Researcher: How does a small binder grip a surface where aromatic and methionine side chains lie among charged groups and glycine-rich loops? That is the problem posed by this flavodoxin-like domain-containing protein from an unclassified Lachnoclostridium.

The target sequence is MRICVIYESVTGNTRMLAEVIQKKYADMLTENPQEADVIFLGSWTDKGSFSEKMREQAEKIRGKKVFIFGTCGFGGSREYYERLFERAAALLDGSNEIIGHYYCQGKMPLSVKERYVFMLQEHPEDKRMQASLENFEEALTHPDQKDLDRLSELLDELKLA

The starting minibinder, 63 residues long, is QSKSPKELLRSDPEAARFVRKALKLLNDDKSGEGFVFIDDDGKKWVVLEDENGEPIADILSPQ

Computed backbone of the complex, before any changes:
Amino acid sequence: MRICVIYESVTGNTRMLAEVIQKKYADMLTENPQEADVIFLGSWTDKGSFSEKMREQAEKIRGKKVFIFGTCGFGGSREYYERLFERAAALLDGSNEIIGHYYCQGKMPLSVKERYVFMLQEHPEDKRMQASLENFEEALTHPDQKDLDRLSELLDELKLA
Amino acid sequence: QSKSPKELLRSDPEAARFVRKALKLLNDDKSGEGFVFIDDDGKKWVVLEDENGEPIADILSPQ
Repeated sequence: MRICVIYESVTGNTRMLAEVIQKKYADMLTENPQEADVIFLGSWTDKGSFSEKMREQAEKIRGKKVFIFGTCGFGGSREYYERLFERAAALLDGSNEIIGHYYCQGKMPLSVKERYVFMLQEHPEDKRMQASLENFEEALTHPDQKDLDRLSELLDELKLA
Repeated sequence: QSKSPKELLRSDPEAARFVRKALKLLNDDKSGEGFVFIDDDGKKWVVLEDENGEPIADILSPQ
């Protein structure tokens, strides 16, 4: 069995997930997607979906078992992660078999916090926008070891190794 | 059970004002980032612009 990991990471969040996958399957890796039986396909979240580059990669995959993974700045919601998965899964041709998925929170750029603070200058006690700052602070430590351990456990359940 | 972006913008003028300002700032940076918004029922949402420039809202359940 051969495994290929295809992903894009801008700030390192998605790379942390990819490295868990690569370490687990180190003896089975190939850099050639055409040689792979299973493709792990991963992206940071861009406008509620895969990045542009990863949308293009997803559209090229035919007749493979695919595991979808990613990171996003907003955490703690199984429903949100399912929405992200649904959008990513919709990119894949019907010849592929989706064998699983995993999403977790990842740290957000400081510029995003600066925008939230700017918006709050007129309404410093606005609970509706304060939630954005709270999420930003929560995200700073993610992906954390619990996120990585959950991924590792999910990979064990696939029985690929 | 969930509010759509259209419901959020139509039924709450103050929310619509925040949404427009926040999305404009995020789009100026081309960051693709959104923000968390709490509705009148206390539910959390991720509000962002999709690749077509349309506001969308995804529910964040309480965890």

Modeller: Every structure and outcome here is computed, and none is measured. Mutated residues belong to the binder, and the partners they contact belong to the target.

Researcher: What happens with Leu26 to Phe and Leu48 to Pro? Leu26 rests against the target's Arg115, and Leu48 against Lys47 and Gly48.

Modeller: The pair is predicted to be severely damaging, and no reliable binding pose emerges. Proline lacks a backbone NH and may disrupt the binder's second strand, though the bulkier Phe26 could also contribute.

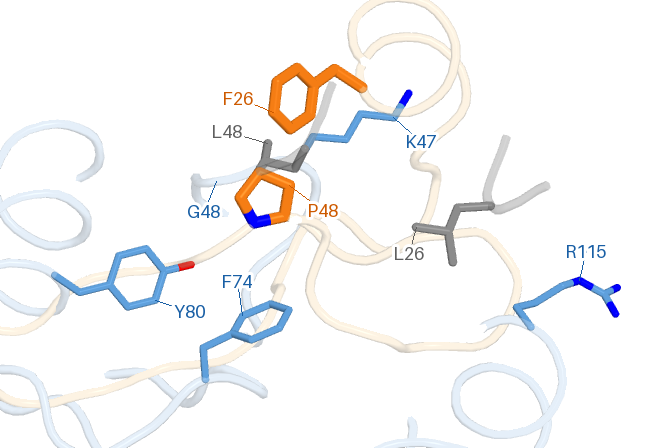
Leu26 to Phe and Leu48 to Pro, overlaid on the earlier pose near Lys47, Gly48 and Arg115, with old side chains gray, new ones orange and target residues blue. In every panel, a dashed line is a polar contact in that particular model; the description keeps to bonds found in a majority of the models.

Researcher: How about Ile38 to Thr with Asp50 to Glu? Ile38 lies against Arg128 and Ala131, while Asp50 grazes Lys47.

Modeller: Both together are predicted to be tolerated, without a gain, so the starting design remains the running best. Thr38 only brushes its partners, and Glu50 has no lasting contact. Neither position seems to need its original side chain.

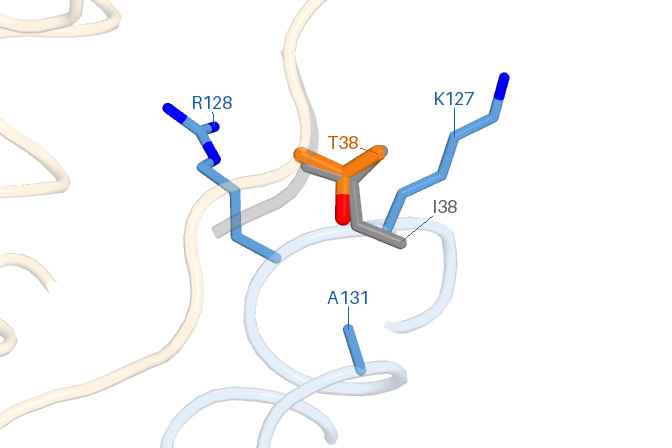
Ile38 to Thr beside the target's Lys127, Arg128 and Ala131.

Researcher: And Gly34 to Tyr with Asp50 to Trp? The backbone of Gly34 hydrogen-bonds to Tyr116, and Asp50 has that faint contact with Lys47.

Modeller: Predicted affinity decreases sharply, and the binder's placement becomes uncertain. A ring may not fit where glycine sits in its loop, but tryptophan is also a large addition, so the blame cannot be assigned.

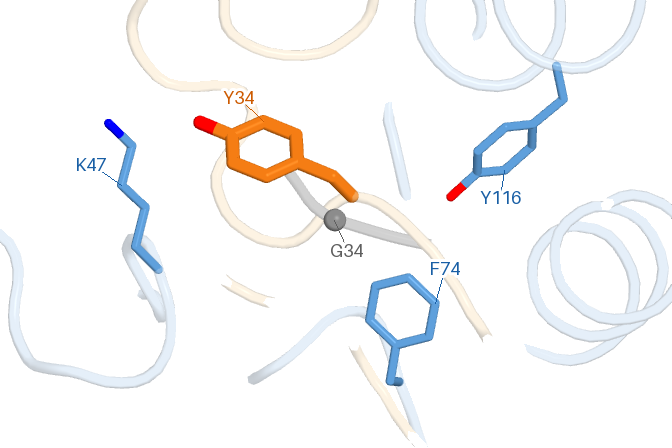
Gly34 to Tyr with the target's Lys47, Phe74 and Tyr116.

Researcher: What about Lys21 to Arg and Gln63 to Lys? Lys21 touches Met119 and forms a salt bridge with Glu122; Gln63 skims Gly76.

Modeller: Predicted affinity is essentially unchanged, and the variant is set aside. Arg21 keeps the salt bridge but leaves Met119, and Lys63 finds no regular partner. Either positive side chain appears adequate opposite Glu122.

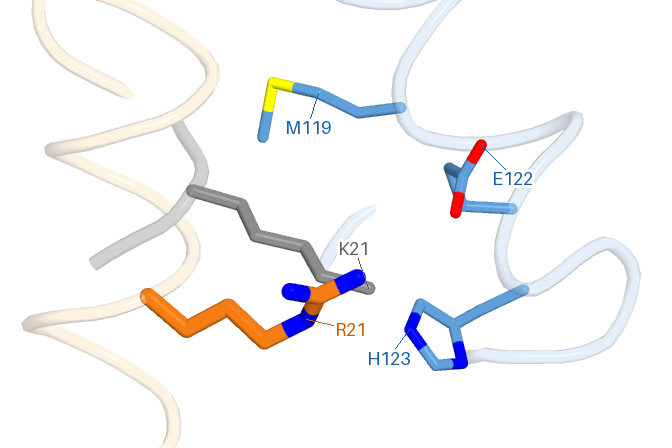
Lys21 to Arg near the target's Met119, Glu122 and His123.

Researcher: Take Glu51 to Lys with Ser61 to Ile. Glu51 just reaches Lys47 and Arg55. Ser61 hydrogen-bonds to Glu79 and, through its backbone, to Ser77.

Modeller: This variant is predicted to be strongly damaging, with no dependable pose. Lys51 would bring positive charge toward two positive target residues, and the branched Ile61 may suit its polar surroundings poorly. Either could be responsible.

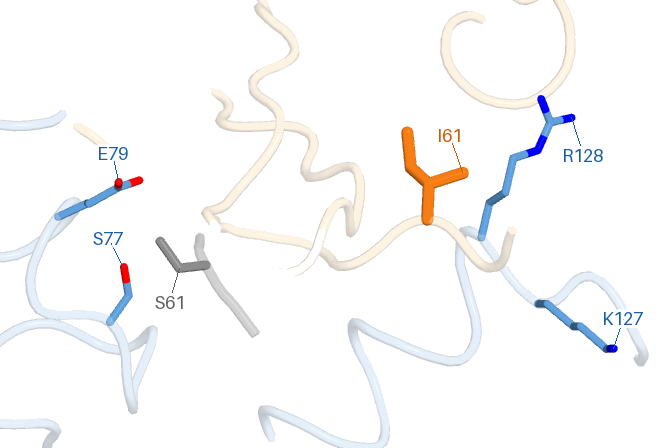
Ser61 to Ile, overlaid on the earlier pose, with the target's Ser77 and Glu79.

Researcher: What comes of Gly34 to Asn and Phe37 to Tyr? Gly34 has its backbone bond to Tyr116, and Phe37 leans on Arg128.

Modeller: Predicted affinity decreases. Asn34 keeps the bond and reaches Phe74, while Tyr37 adds a hydrogen bond to Arg128, so the contacts do not explain the loss. Both replacements of Gly34 occur in poorer variants, suggesting that this loop may need glycine's conformational freedom.

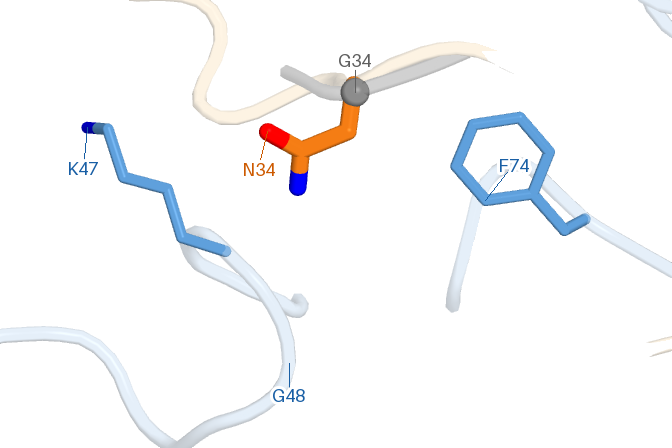
Gly34 to Asn near the target's Lys47, Gly48 and Phe74.

Researcher: Consider Phe18 to Arg with Asp29 to Arg. Phe18 nestles among Met119, His123, Asp126 and Arg128, and Asp29 forms a salt bridge with Arg115.

Modeller: The combination is predicted to be damaging. Arg18 pairs with Asp126 but loses Met119 and sits near the target's Arg128, while Arg29 faces Arg115. Charge repulsion and lost aromatic packing probably outweigh the new ion pairing.

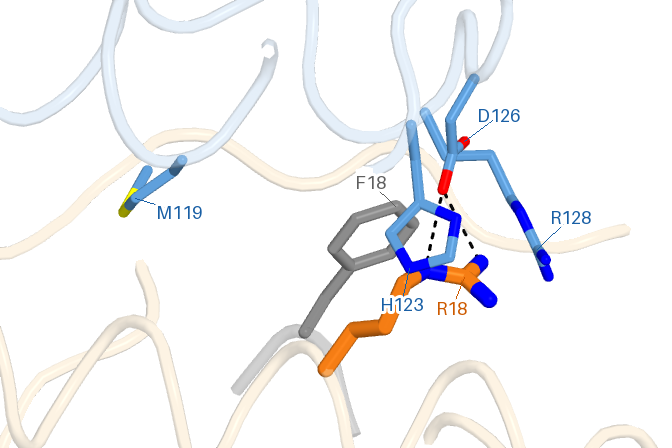
Phe18 to Arg among the target's Met119, His123, Asp126 and Arg128.

Researcher: How do Leu25 to Ile and Leu60 to Tyr fare? Leu25 contacts Arg115, Phe118 and Met119; Leu60 contacts Phe74, Ser77 and Tyr80.

Modeller: They are predicted to be advantageous, and this variant becomes the running best. Ile25 keeps the same partners. Tyr60 leaves Tyr80, holds Phe74 and Ser77, and hydrogen-bonds to Asn135 and the Gly75 backbone. A ring with a polar tip plausibly suits this partly aromatic loop, though its effect is not isolated.

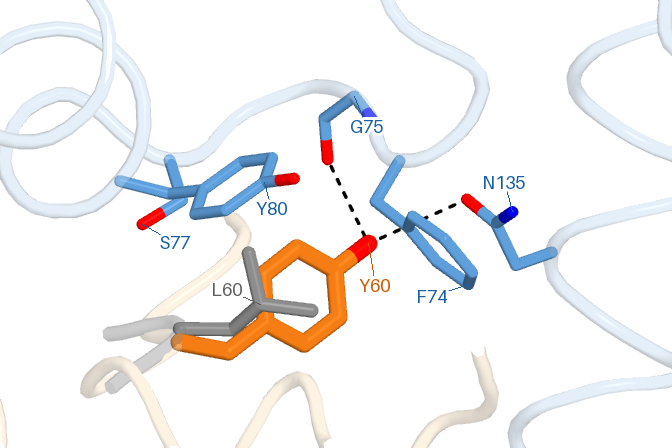
Leu60 to Tyr with the target's Phe74, Gly75, Ser77, Tyr80 and Asn135.

Researcher: What of Ala15 to His with Phe35 to Leu? Ala15 has no consistent partner, and Phe35 sits against Met129.

Modeller: Predicted affinity decreases steeply, and no trustworthy pose remains. Leucine may underfill the space beside Met129, or histidine may crowd the binder's own helix.

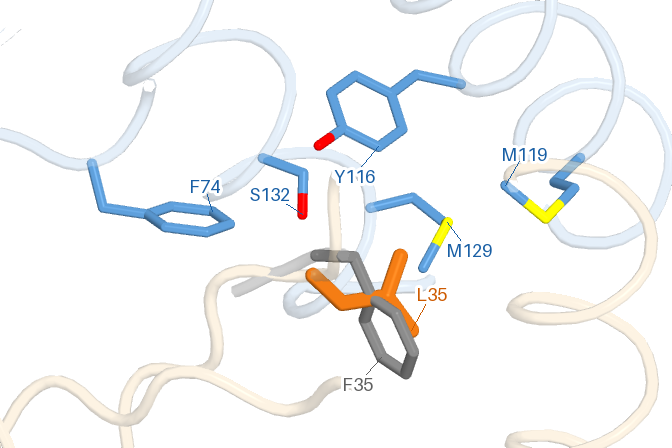
Phe35 to Leu near the target's Tyr116, Met119 and Met129.

Researcher: And Ala22 to Met with Glu51 to Thr? Ala22 scarcely reaches Met119, and Glu51 lies at the fringe of Lys47 and Arg55.

Modeller: Predicted affinity increases, so both mutations join the running best. Met22 reaches Tyr116, Met119 and Met129, and Thr51 settles against Arg55. The binder's Phe35 also regains an earlier contact with Tyr116. Flexible methionine probably fills a hydrophobic gap that alanine leaves open, although Thr51 may share the credit.

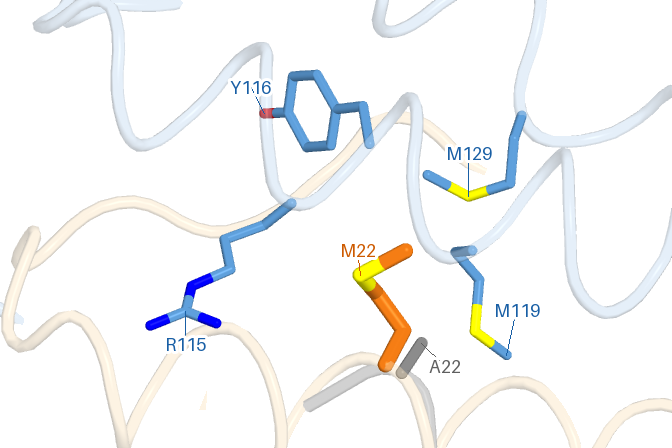
Ala22 to Met among the target's Arg115, Tyr116, Met119 and Met129.

Researcher: Suppose we have Ala15 to Lys and Ser61 to Gly. Ala15 now grazes Arg128, and Ser61 keeps its backbone bond to Ser77.

Modeller: That is predicted to be damaging. Gly61 loses the bond, Lys15 hardly meets Arg128, and the binder's Asp12 loses its salt bridge to that arginine. Glycine may loosen the tail, while lysine puts positive charge near Arg128.

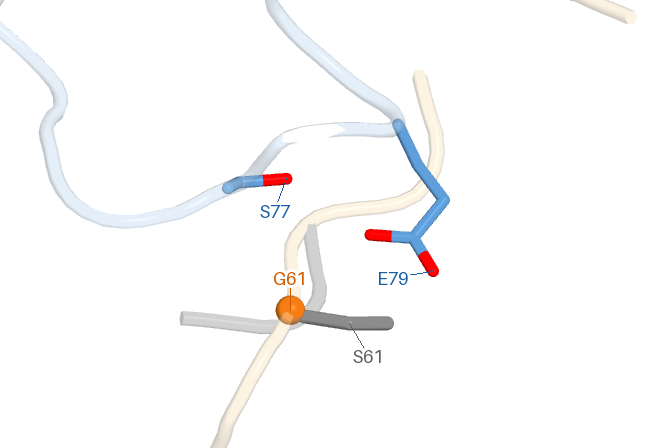
Ser61 to Gly beside the target's Ser77 and Glu79.

Researcher: What about Ile25 to Leu, a reversion, with Val36 to Leu? Ile25 touches Arg115, Phe118 and Met119. Val36 touches Phe74, Ala131 and Ser132, with a backbone hydrogen bond to Ser132.

Modeller: The variant is predicted to be advantageous and takes over as the running best. Both leucines keep those contacts, and Leu25 adds a backbone hydrogen bond to Arg115. Elsewhere, the binder's Met22 gains Arg115 and its Tyr60 gains Tyr80. Leucine may suit the helix better at 25 or fill more space at 36.

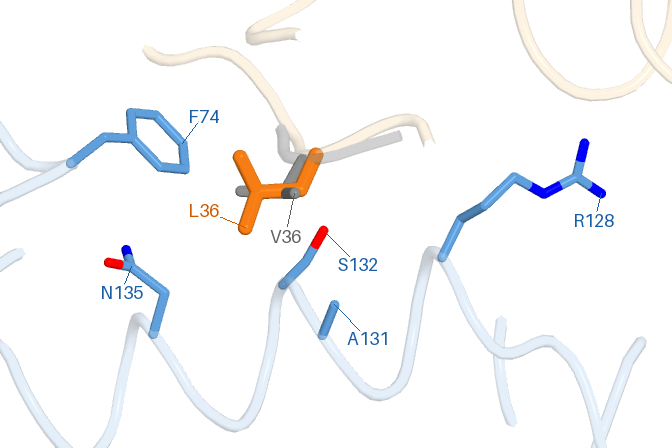
Val36 to Leu with the target's Phe74, Ala131 and Ser132.

Researcher: How does Ser31 to Asp with Ile59 to Glu turn out? Ser31 lightly brushes Trp44, Thr45, Pro109 and Val112, while Ile59 rests on Glu79.

Modeller: Here predicted affinity decreases. Asp31 lies against Val112, and Glu59 keeps only glancing contacts with Ser77, Glu79 and Tyr80. One new carboxylate sits beside a hydrophobic residue and the other near an acid, so both are plausibly mismatched.

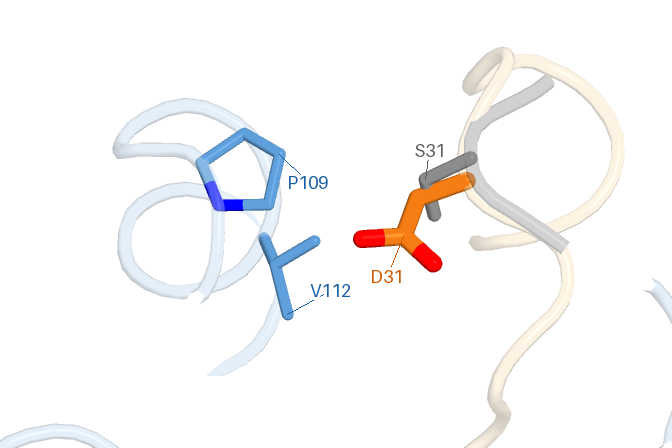
Ser31 to Asp near the target's Pro109 and Val112.

Researcher: And Asp29 to Val with Ser61 to Lys? Asp29 now touches Ser111 and Arg115, hydrogen-bonding to the serine. Ser61 bonds to Ser77 and Glu79.

Modeller: These are predicted to be tolerated, with no net change, and the running best stands. Val29 keeps both neighbours without the hydrogen bond. Lys61 retains the backbone bond to Ser77 and lies along Glu79. Apparently neither side-chain hydrogen bond is essential, so losing serine's hydroxyl is unlikely to explain the earlier setbacks involving position 61.

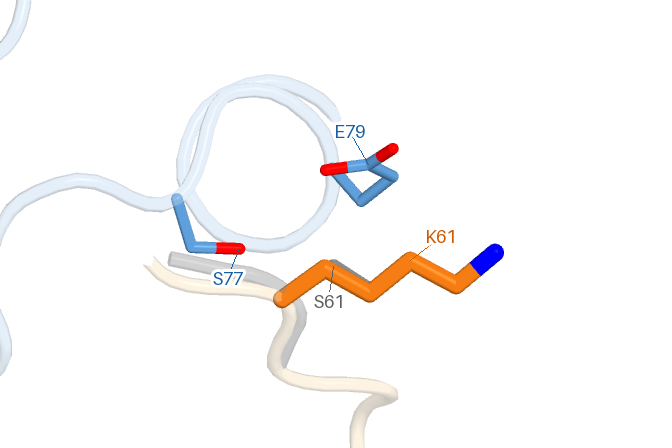
Ser61 to Lys beside the target's Ser77 and Glu79.

Researcher: What follows from Asp28 to Gly and Phe35 to Trp? Asp28 skims Arg115, and Phe35 fits against Tyr116 and Met129.

Modeller: A large decrease in affinity is predicted. Trp35 keeps Tyr116 but loses Met129, and the binder's Phe18 loses Met119 and Asp126. With both smaller and larger replacements in much poorer variants, position 35 seems to need phenylalanine's shape. Glycine could also destabilize the helix, however.

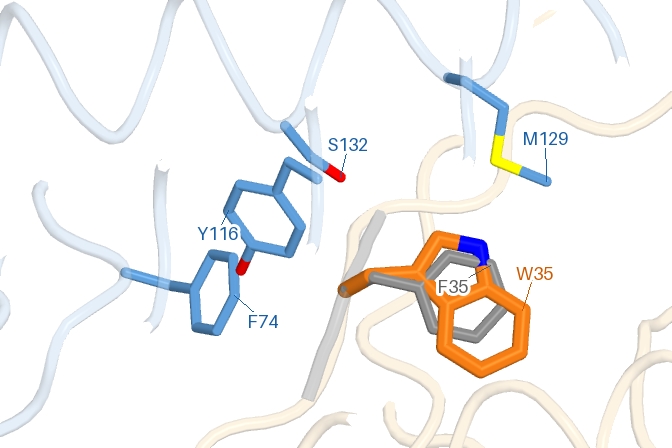
Phe35 to Trp with the target's Phe74, Tyr116, Met129 and Ser132.

Researcher: What about Leu25 to Gln with Pro62 to Ser? Leu25 lies against Arg115, Phe118 and Met119, with its backbone bond to Arg115. Pro62 grazes Gly75, Gly76 and Ser77.

Modeller: The pair is predicted to be damaging and is not kept. Gln25 retains those neighbours and hydrogen-bonds to Arg115, Ser62 has no stable contact, and the binder's Tyr60 loses Phe74 and Tyr80. An amide probably suits the hydrophobic patch less well, and removing proline may relax the loop holding Tyr60.

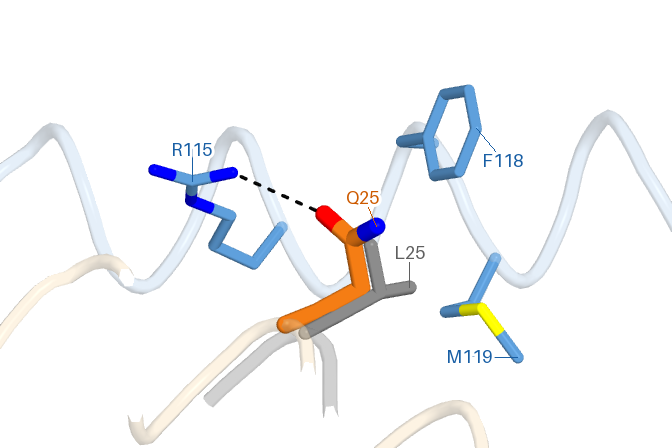
Leu25 to Gln against the target's Arg115, Phe118 and Met119.

Researcher: Which design is best overall?

Modeller: The one carrying Ala22 to Met, Val36 to Leu, Glu51 to Thr and Leu60 to Tyr. Its predicted affinity is far higher than the starting design's, and its interface is modelled with confidence.

Its sequence is QSKSPKELLRSDPEAARFVRKMLKLLNDDKSGEGFLFIDDDGKKWVVLEDTNGEPIADIYSPQ

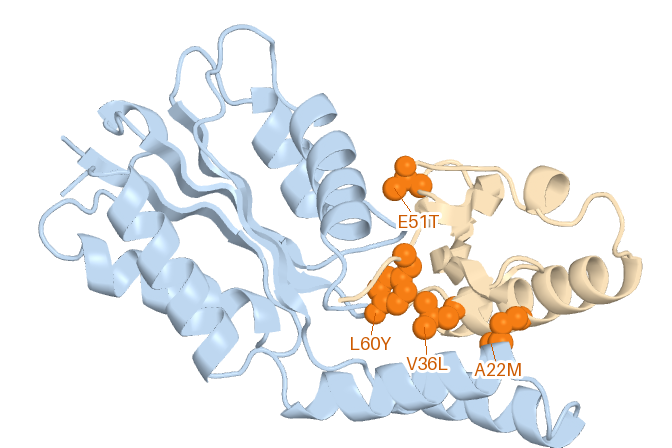
The final complex, with the target pale blue, the binder pale orange and side chains that differ from the start as orange spheres.

Researcher: So what does this target want from a binder?

Modeller: The predictions favor hydrophobic coverage of two regions, though paired mutations make individual preferences tentative. Around the target's Tyr116, Phe118, Met119 and Met129, they favor phenylalanine at binder positions 18 and 35, methionine at 22 and an aliphatic residue such as leucine at 25. Around the target's Phe74, they favor leucine at 36 and tyrosine at 60, which adds a hydrogen bond to the Gly75 backbone.

Backbone bonds from the binder's Gly34, Leu36 and Ser61 to the target's Tyr116, Ser132 and Ser77 appear worth preserving, and a small neutral residue suits position 51. Positions 21, 29, 38 and 63 allow some variation.

The predictions disfavor replacing the binder's Gly34, resizing its Phe35 or putting proline in its second strand. They also argue against positive charge facing the target's Arg55, Arg115 or Arg128, and against acids beside its Glu79 or Val112.